# Mutating a minibinder against heme oxygenase

The target is biliverdin-producing heme oxygenase from Gammaproteobacteria.

Target sequence: MTFFNELCKSTEAEQQYLLSAPIIAEALAGRITLAQYQAFLTQAFHHVKHTTPLLMRAGSRISHQHEWMRRAIIEYINEEYGHERWILNDLKATGLSPKLIEQSEPHTSTAAMVALVYHRIDDIHPASFFGMAHVLEGTSVKLATQAAGKIQAQLNLPNSAFSYLLSHGDLDQEHVAFFETLMNKVTEAAAQDAIITTAKHVYRLYGDMFRAIPSLASEQPSMNVELAS

Starting minibinder: MDEDFELKNDVEMLLDMIEYAGRKNSDKMLAHFANILEEQHPELKEVAEELRVLIEEAKGNPEELKKVVKTIKKKIKEVLQ

Predicted structure:
């Protein structure tokens, strides 16, 4: 069994926790509200803005014997750099102020997810980052391919509100294949264990983020509520 | 301040989006970004229409899409700078 297949198999229960979040079914059916879409993008901004810093942190800690992993991190940075700005632009297109979003506090689960990954990179193994990548890429592909068009039509939103989801759709199948190939090069047991354990934690915290979206949508900033209602 | 930050980055973000879609060899992404260009920057309406035509003419050929990306990035810079 390849390590990528082991990673998928060993985290199936945690993936089910994430995918069973009620709002995911609503999103796939296109039945989410504008406020819920805005809350999702806001939480996405708060974790995506850390992608490049996390990759740089992991890259600085990769041992010289594993330069191939550091090279993969460089490629990831090239692919992911600046996507948090795309999310801010999407949010602006939905009627929200980018400034208010940047100043907002993430939900506890979003903040905890980022903090956990920093901790695991620093204190456990730098390959821990790929546990987070596994969870976020798999989930984004599902949402982008199955939900974005329905959400756009149902909420009557402009194309400008969907640049982030589009970038993670099924049109990016080469990125998924790259990740599988990369994981299958990981032979060090400590790195494999770190990736699996991090993925399990991220599945849980990301699932908690999705479960929080209905409450976050009801707590929109006053500017947001005035514009969106 | 923050409004100036977003205005300052708009051109760079548009160029990044087009470059990204080109690297993915994605007609669908390029067409979507043509719609974003026109929606966010009406002064780029003619560039967006040219992008749509060039995507169709490229017929998914990666080398032709690279030429499309190069041409459209140049035109965006000329209009917005």
């Amino acid at each position: 069994m390849t390590f990528f297949n082991e990673l998928c198999k060993s985290t199936e229960a945690e993936q089910q926790y994430l995918l069973s979040a009620p709002i995911i079914a609503e999103a796939l059916a296109g039945r989410i509200t504008l406020a819920q879409y805005q809350a999702f993008l806001t939480q996405a901004f708060h974790h995506v803005k850390h992608t490049t810093p996390l990759l740089m942190r992991a890259g600085s800690r990769i041992s010289h014997q594993h330069e191939w992993m550091r090279r993969a991190i460089i490629e990831y940075i090239n692919e992911e750099y600046g996507h948090e700005r795309w999310i801010l632009n999407d949010l602006k297109a939905t009627g929200l102020s980018p400034k208010l979003i940047e100043q907002s506090e993430p939900h506890t689960s979003t903040a905890a997810m980022v903090a956990l990954v920093y901790h695991r990179i620093d204190d456990i193994h730098p390959a821990s980052f790929f546990g987070m990548a596994h969870v976020l890429e798999g989930t984004s592909v599902k949402l982008a391919t199955q939900a974005a068009g329905k959400i756009q039509a149902q909420l009557n939103l402009p194309n400008s509100a969907f640049s982030y989801l589009l970038s993670h759709g099924d049109l990016d199948q080469e990125h998924v294949a790259f990740f599988e190939t990369l994981m299958n090069k990981v032979t060090e047991a400590a790195a494999q264990d770190a990736i699996i354990t991090t993925a399990k934690h991220v599945y849980r915290l990301y699932g908690d983020m999705f479960r929080a979206i209905p409450s976050l949508a009801s707590e929109q900033p006053s500017m947001n509520v005035e514009l969106a209602s | 301040m923050d409004e100036d930050f977003e205005l300052k980055n708009d051109v760079e973000m548009l160029l990044d989006m087009i470059e990204y879609a080109g690297r993915k060899n994605s007609d669908k992404m390029l067409a979507h970004f043509a719609n974003i260009l026109e929606e966010q920057h009406p002064e780029l309406k003619e560039v967006a229409e040219e992008l749509r035509v060039l995507i169709e003419e490229a017929k998914g050929n990666p080398e032709e899409l690279k030429k499309v990306v190069k041409t459209i990035k140049k035109k965006i810079k000329e209009v917005l700078q």

Every structure and binding effect described here is predicted by computation rather than measured.

## The binder helices facing target W86 and N159

Trial 1. What does M17Q do in the binder's first helix?

Prediction: It comes out far ahead and is carried forward. Glutamine rests against target W86, as methionine does. Some contacts elsewhere disappear, including the salt bridge from binder D16 to target R85, so the contacts do not explain the gain. A polar amide may simply suit this spot better than a hydrophobic side chain.

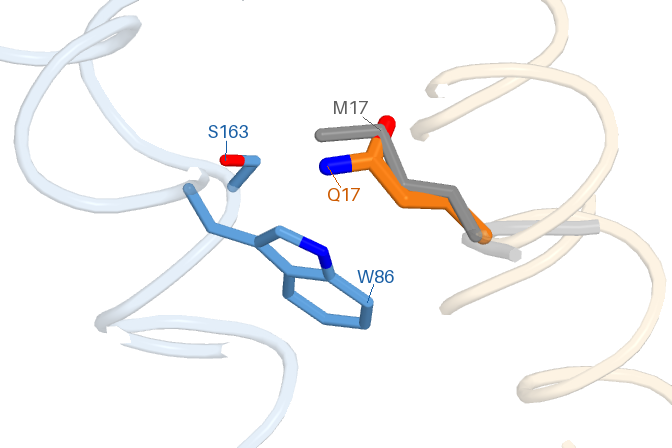
M17Q beside target W86 and S163, with the old side chain in gray, the new one in orange and target residues in blue. Dashes in these pictures mark polar contacts in a single prediction; only those that persist from model to model count as bonds in the text.

Trial 2. How does I36V, in the second helix, affect binding?

Prediction: Computed affinity increases, and the mutation is kept. Valine, one carbon smaller, touches the same target residues, N159 and S160. Nearby, binder H32 trades its hydrogen bond to the target N159 backbone for one to target S163. The smaller side chain may let this helix settle more comfortably.

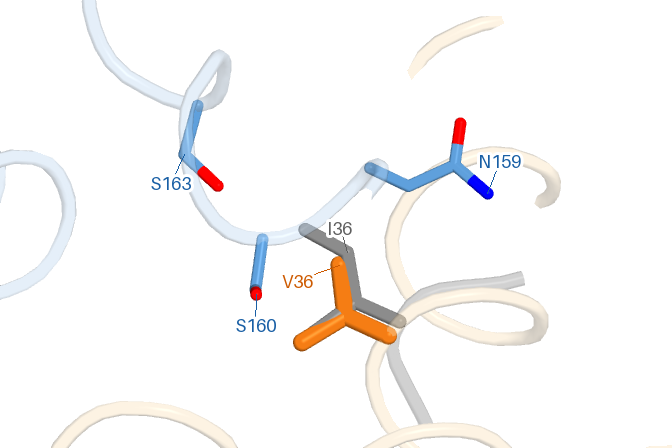
I36V with target N159, S160 and S163.

Trial 3. What happens when E39R reverses a charge on the second helix?

Prediction: The design falls far behind the best design so far. Glutamate lies against target P158 and hydrogen-bonds to N159 and to the backbone of N159 and S160. In a shifted pose, arginine instead meets target L166 and forms a salt bridge with D170. Target N159 and S160 begin a helix, where exposed backbone NH groups generally welcome a negative charge, and the new bridge apparently cannot replace that pairing.

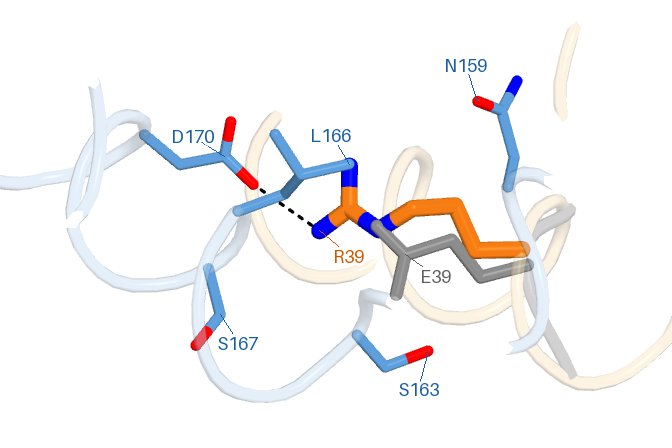
E39R with target N159, L166 and D170, the old binder overlaid on the new pose.

Trial 4. Does M29Q, a polar substitution in the second helix, change anything?

Prediction: Modelled binding stays about the same, and the mutation is not adopted. Methionine touches target W86 and S167, while glutamine retains only S167. The contact between this position and W86 seems dispensable.

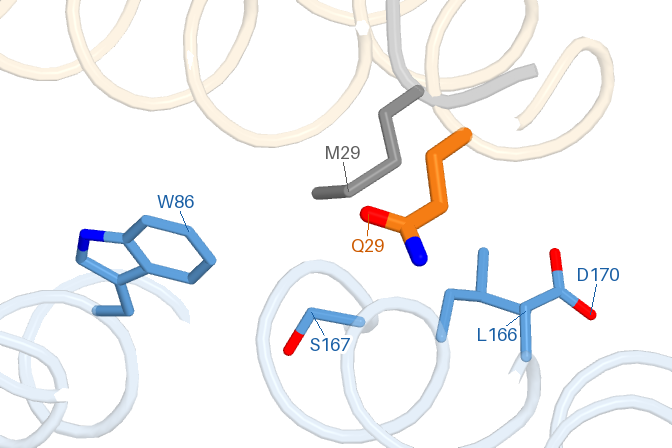
M29Q among target W86, L166, S167 and D170.

Trial 5. What about D4E, near the start of the first helix?

Prediction: Expected affinity is essentially unchanged, so D4 stays. Neither acidic side chain makes a lasting contact with the target, which fits a neutral result for a mutation that preserves the charge.

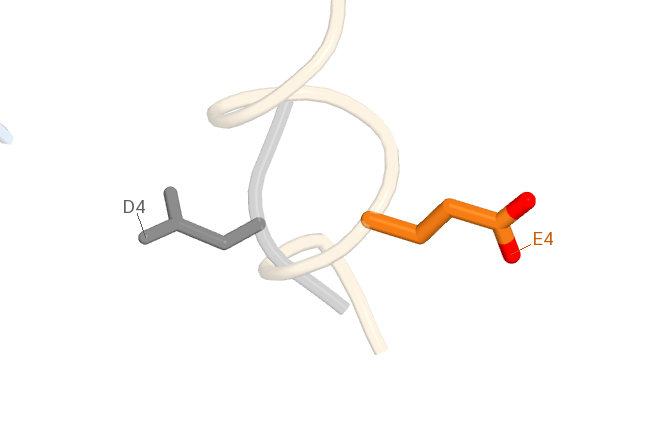
D4E with the old binder overlaid on the new pose and no target residue near enough to draw.

Trial 6. How does M29L fare in the second helix?

Prediction: It comes out ahead and joins M17Q and I36V in the best design so far. Leucine keeps methionine's contact with target S167 and leans on L166 instead of W86. Hydrogen bonds also appear from binder Y20 to the target S167 backbone, from binder E39 to target S160, and from binder Q40 to target N89. Branched leucine may seat the helices better than the more flexible methionine or glutamine.

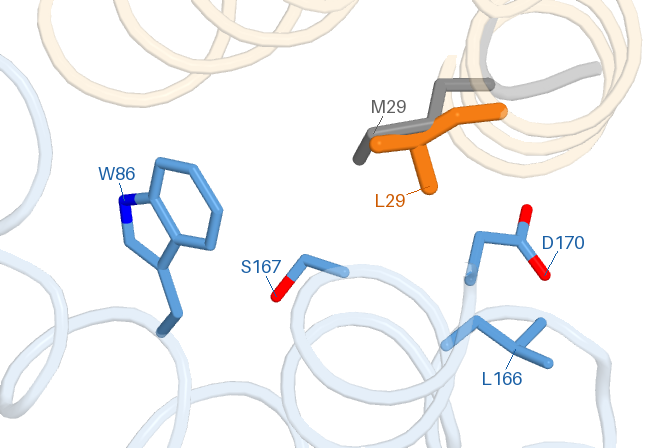
M29L among target W86, L166, S167 and D170.

## The second helix along target N159 to L166

Trial 7. What follows when Q40K adds a positive charge?

Prediction: The two designs come out about level, and Q40 remains. Lysine keeps glutamine's contact with target S160 but gives up its hydrogen bond to target N89. New contacts, from binder H32 to target F162 and binder V36 to target N159, may compensate, or the bond may contribute little.

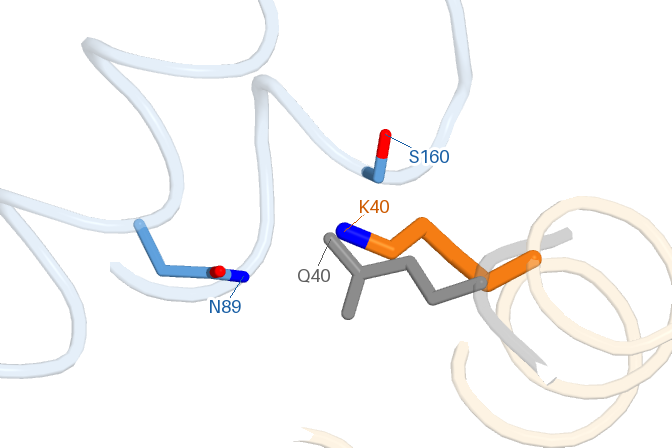
Q40K near target N89 and S160.

Trial 8. What is the effect of V36W?

Prediction: Modelled binding is much weaker. Valine only grazes target N159, S160 and S163 in the best design so far. With tryptophan the binder cannot be placed reliably, so there are no new contacts to interpret. Since isoleucine also trails valine, limited room is a plausible cause.

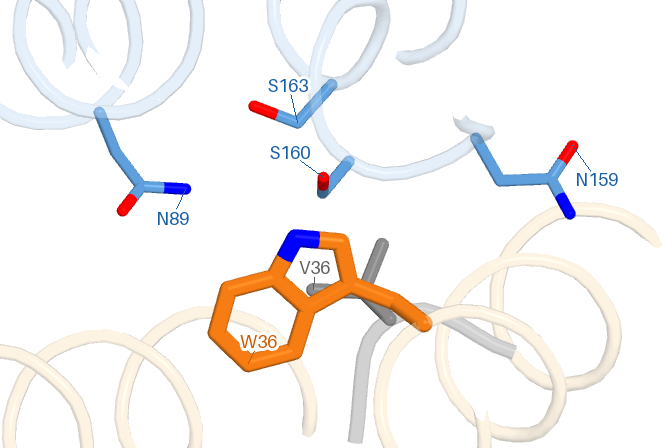
V36W with target N89, N159, S160 and S163.

Trial 9. How does E39S compare with the best design so far?

Prediction: Computed affinity decreases sharply. Glutamate touches target P158 and hydrogen-bonds to both side chain and backbone at N159 and S160, whereas serine has no stable hold on the target. Binder Q40 also loses its bond to target N89. Together with E39R, this suggests that the position needs both reach and negative charge.

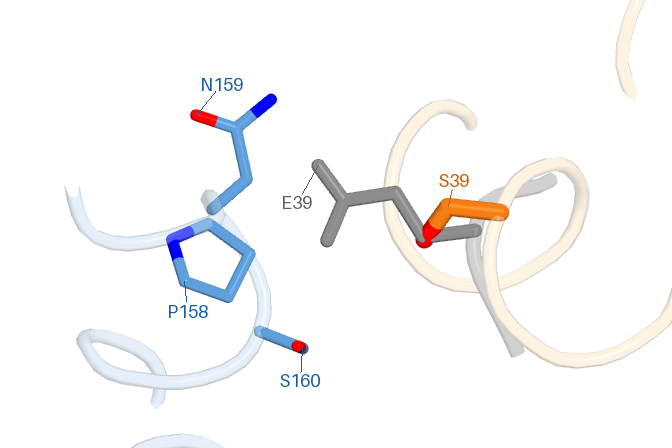
E39S beside target P158, N159 and S160.

Trial 10. What comes of exchanging one ring for another with H32Y?

Prediction: The mutant finishes far behind. Both rings lie against target N159, S163 and L166, but histidine's hydrogen bond to S163 gives way to bonds from tyrosine to the backbone of N159 and S163. Binder N35 loses touch with target N159, and binder Q40 loses its bond to target N89. Although other contacts form, the larger ring may disturb the fit of its neighbours.

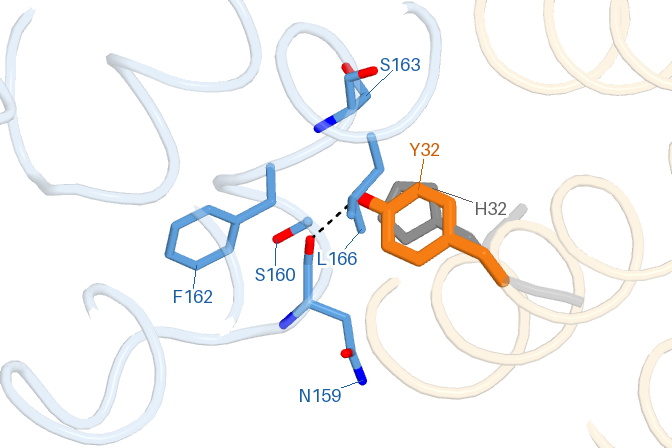
H32Y with target N159, F162, S163 and L166.

## The first helix along target E79 to N89

Trial 11. What does removing a charge with K24L do?

Prediction: Expected binding holds about steady, and K24 is retained. Lysine forms a salt bridge with target E79, while leucine merely brushes target L171 and H175. The bridge seems to add little, as is common where water competes for charged groups.

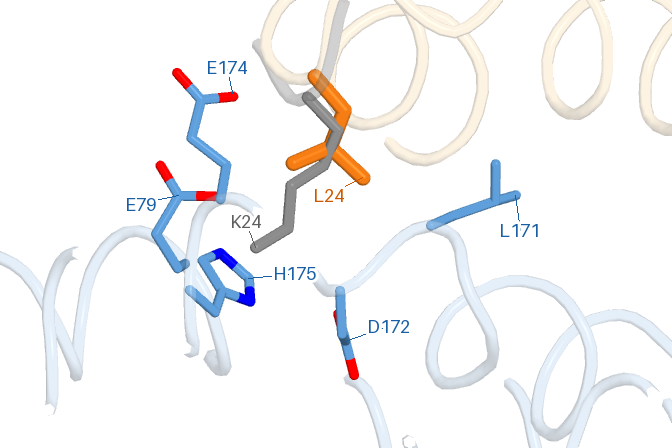
K24L with target E79, L171 and H175.

Trial 12. And if D16E lengthens an acidic side chain?

Prediction: There is no clear change in computed affinity, so D16 stays. Aspartate only skims target W86, whereas glutamate reaches target R85 to form a salt bridge. Meanwhile, hydrogen bonds from binder E39 to the target S160 side chain and from binder Q40 to target N89 disappear, perhaps cancelling any benefit.

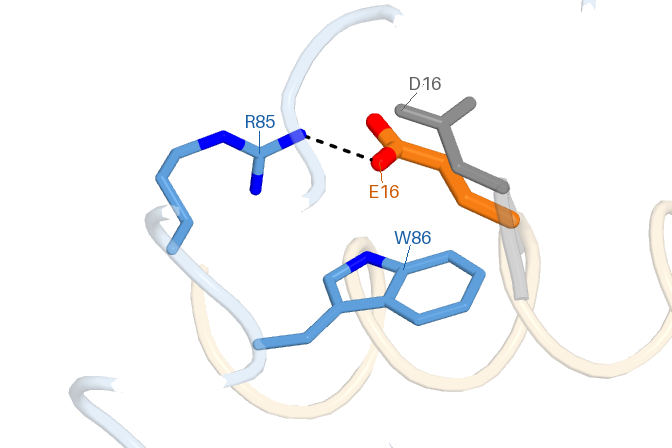
D16E beside target R85 and W86.

Trial 13. How does the design respond to M13R?

Prediction: It comes out roughly even, and the mutation is left out. Methionine lies across target R85, W86 and N89. Arginine keeps W86 and N89 and adds a hydrogen bond to N89, while binder D16 gains a salt bridge with target R85. Arginine's long carbon stem may stand in for methionine.

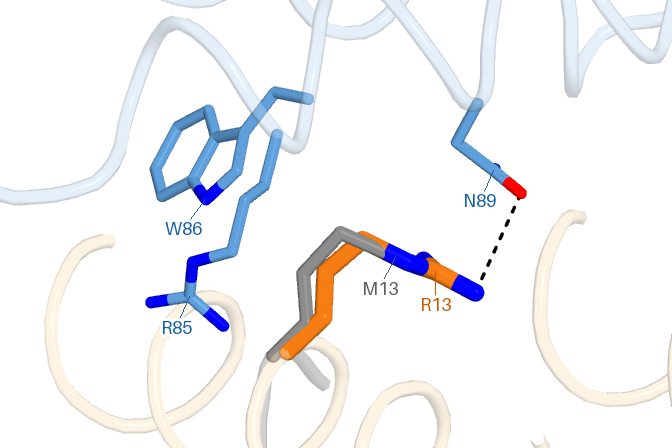
M13R with target R85, W86 and N89.

Trial 14. What happens with Y20L?

Prediction: Modelled binding is weaker. Tyrosine touches target H83, W86 and S167 and hydrogen-bonds to the S167 backbone, linking separate stretches of the target. Leucine keeps W86 and picks up target L171 but loses the rest. A new salt bridge from binder K24 to target E174 apparently does not make up for the missing ring and hydroxyl.

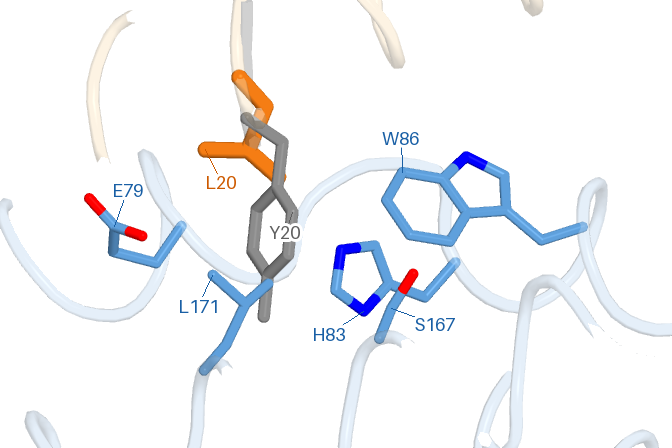
Y20L among target H83, W86, S167 and L171.

Trial 15. Where does Q17L leave the design?

Prediction: It lands far behind. Glutamine sits against target W86, but the leucine variant yields no dependable model of the complex. Methionine also trails glutamine by a wide margin, suggesting that this position prefers a polar group despite its aromatic neighbour.

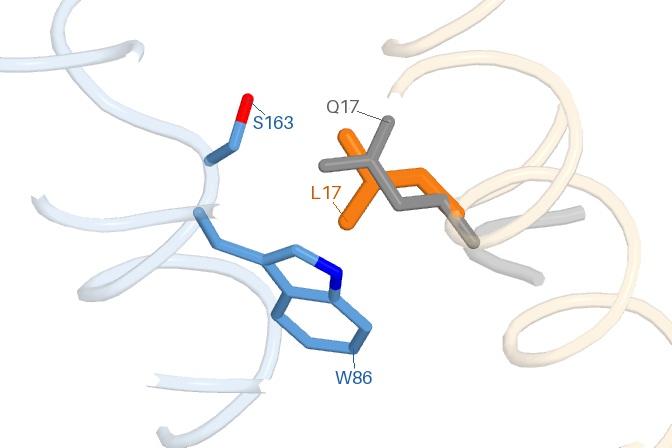
Q17L beside target W86 and S163.

## The third helix and the positions near target S163

Trial 16. Does A48V, in the third helix, make a difference?

Prediction: Computed affinity decreases. Neither alanine nor valine has a lasting target contact, yet binder E39 loses its bond to the target S160 side chain, and binder Q40 lets go of target N89 and S160. Valine is bulkier and less suited to helices, so it may act indirectly by altering the binder's own packing.

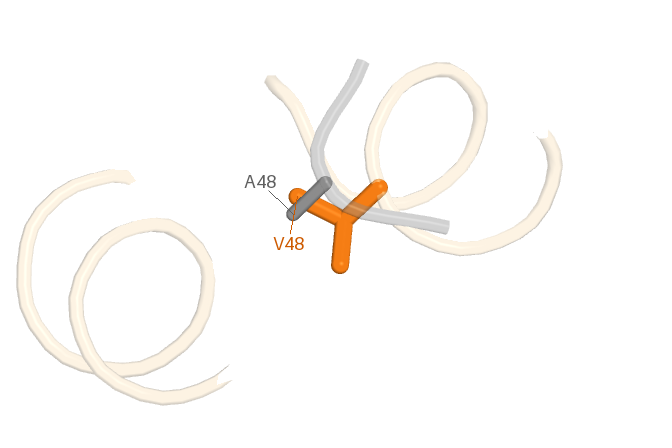
A48V, with no target residue close enough to show.

Trial 17. What does introducing a hydroxyl with V36T do in the second helix?

Prediction: Expected binding is much weaker. Threonine rests on target S160, where valine lightly touches N159, S160 and S163. Binder H32 loses its packing and hydrogen bond with target S163, and binder N35 parts from target N159. Because threonine and valine are similar in size, polarity is the likely problem.

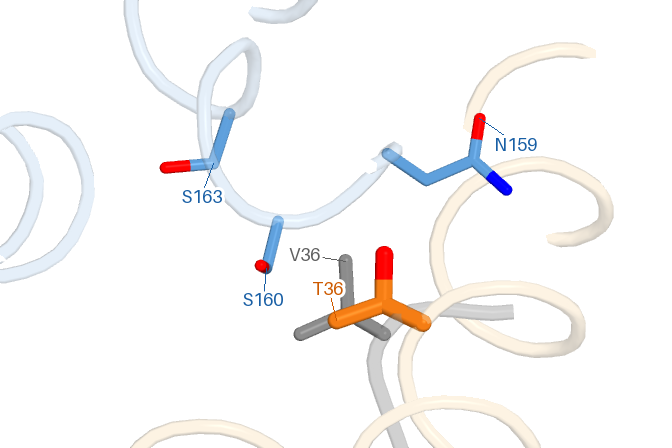
V36T with target N159, S160 and S163.

Trial 18. How does Q17R fare in the first helix?

Prediction: It comes out behind. Arginine touches target W86 just as glutamine does, but binder Y20 loses its hydrogen bond to the target S167 backbone. The setback is smaller than with leucine, consistent with a site that favors polarity but accepts arginine's length or charge less readily.

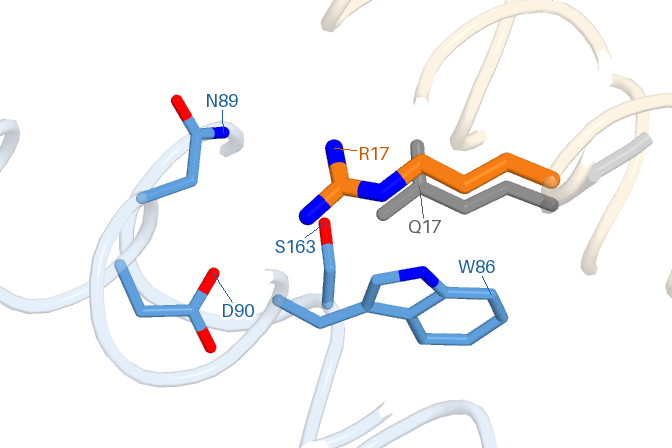
Q17R with target W86, N89, D90 and S163.

## The whole interface

The best design overall carries M17Q, I36V and M29L, and its predicted binding is much stronger than that of the starting design.

Final sequence: MDEDFELKNDVEMLLDQIEYAGRKNSDKLLAHFANVLEEQHPELKEVAEELRVLIEEAKGNPEELKKVVKTIKKKIKEVLQ

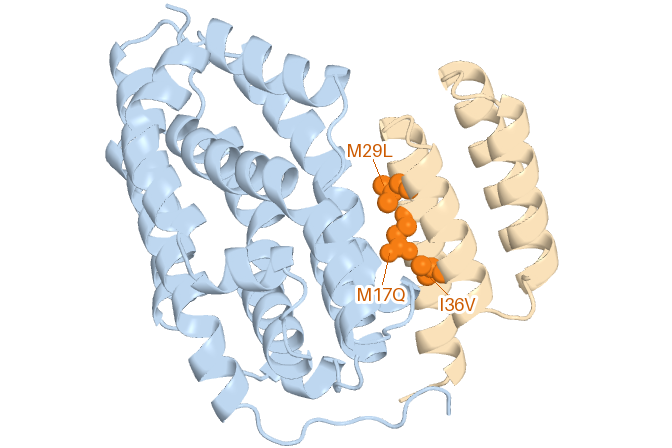
The final complex, with the target in pale blue, the binder in pale orange and side chains that differ from the start as orange spheres.

The predictions favor a binder that lays two helices across the target patch formed by H83, W86 and N89 and the stretch from P158 to S167. On the binder's first helix, they favor neutral, polar glutamine at position 17 against target W86, and tyrosine at 20 to reach from target H83 and W86 to the S167 backbone.

On the second helix, they favor leucine at 29 against target L166 and S167, histidine at 32 bonded to target S163, and small, nonpolar valine at 36. Glutamate is preferred at 39, where it can cap the target helix beginning at N159 and S160.

Binder positions 4, 13, 16, 24 and 40 each tolerate the substitution tried, and an added salt bridge or hydrogen bond does not by itself mean higher predicted affinity. The predictions argue against methionine, leucine or arginine at 17, leucine at 20, tyrosine at 32, extra bulk or polarity at 36, and losing the acid at 39. They also favor keeping alanine at 48, even though it makes no lasting contact with the target.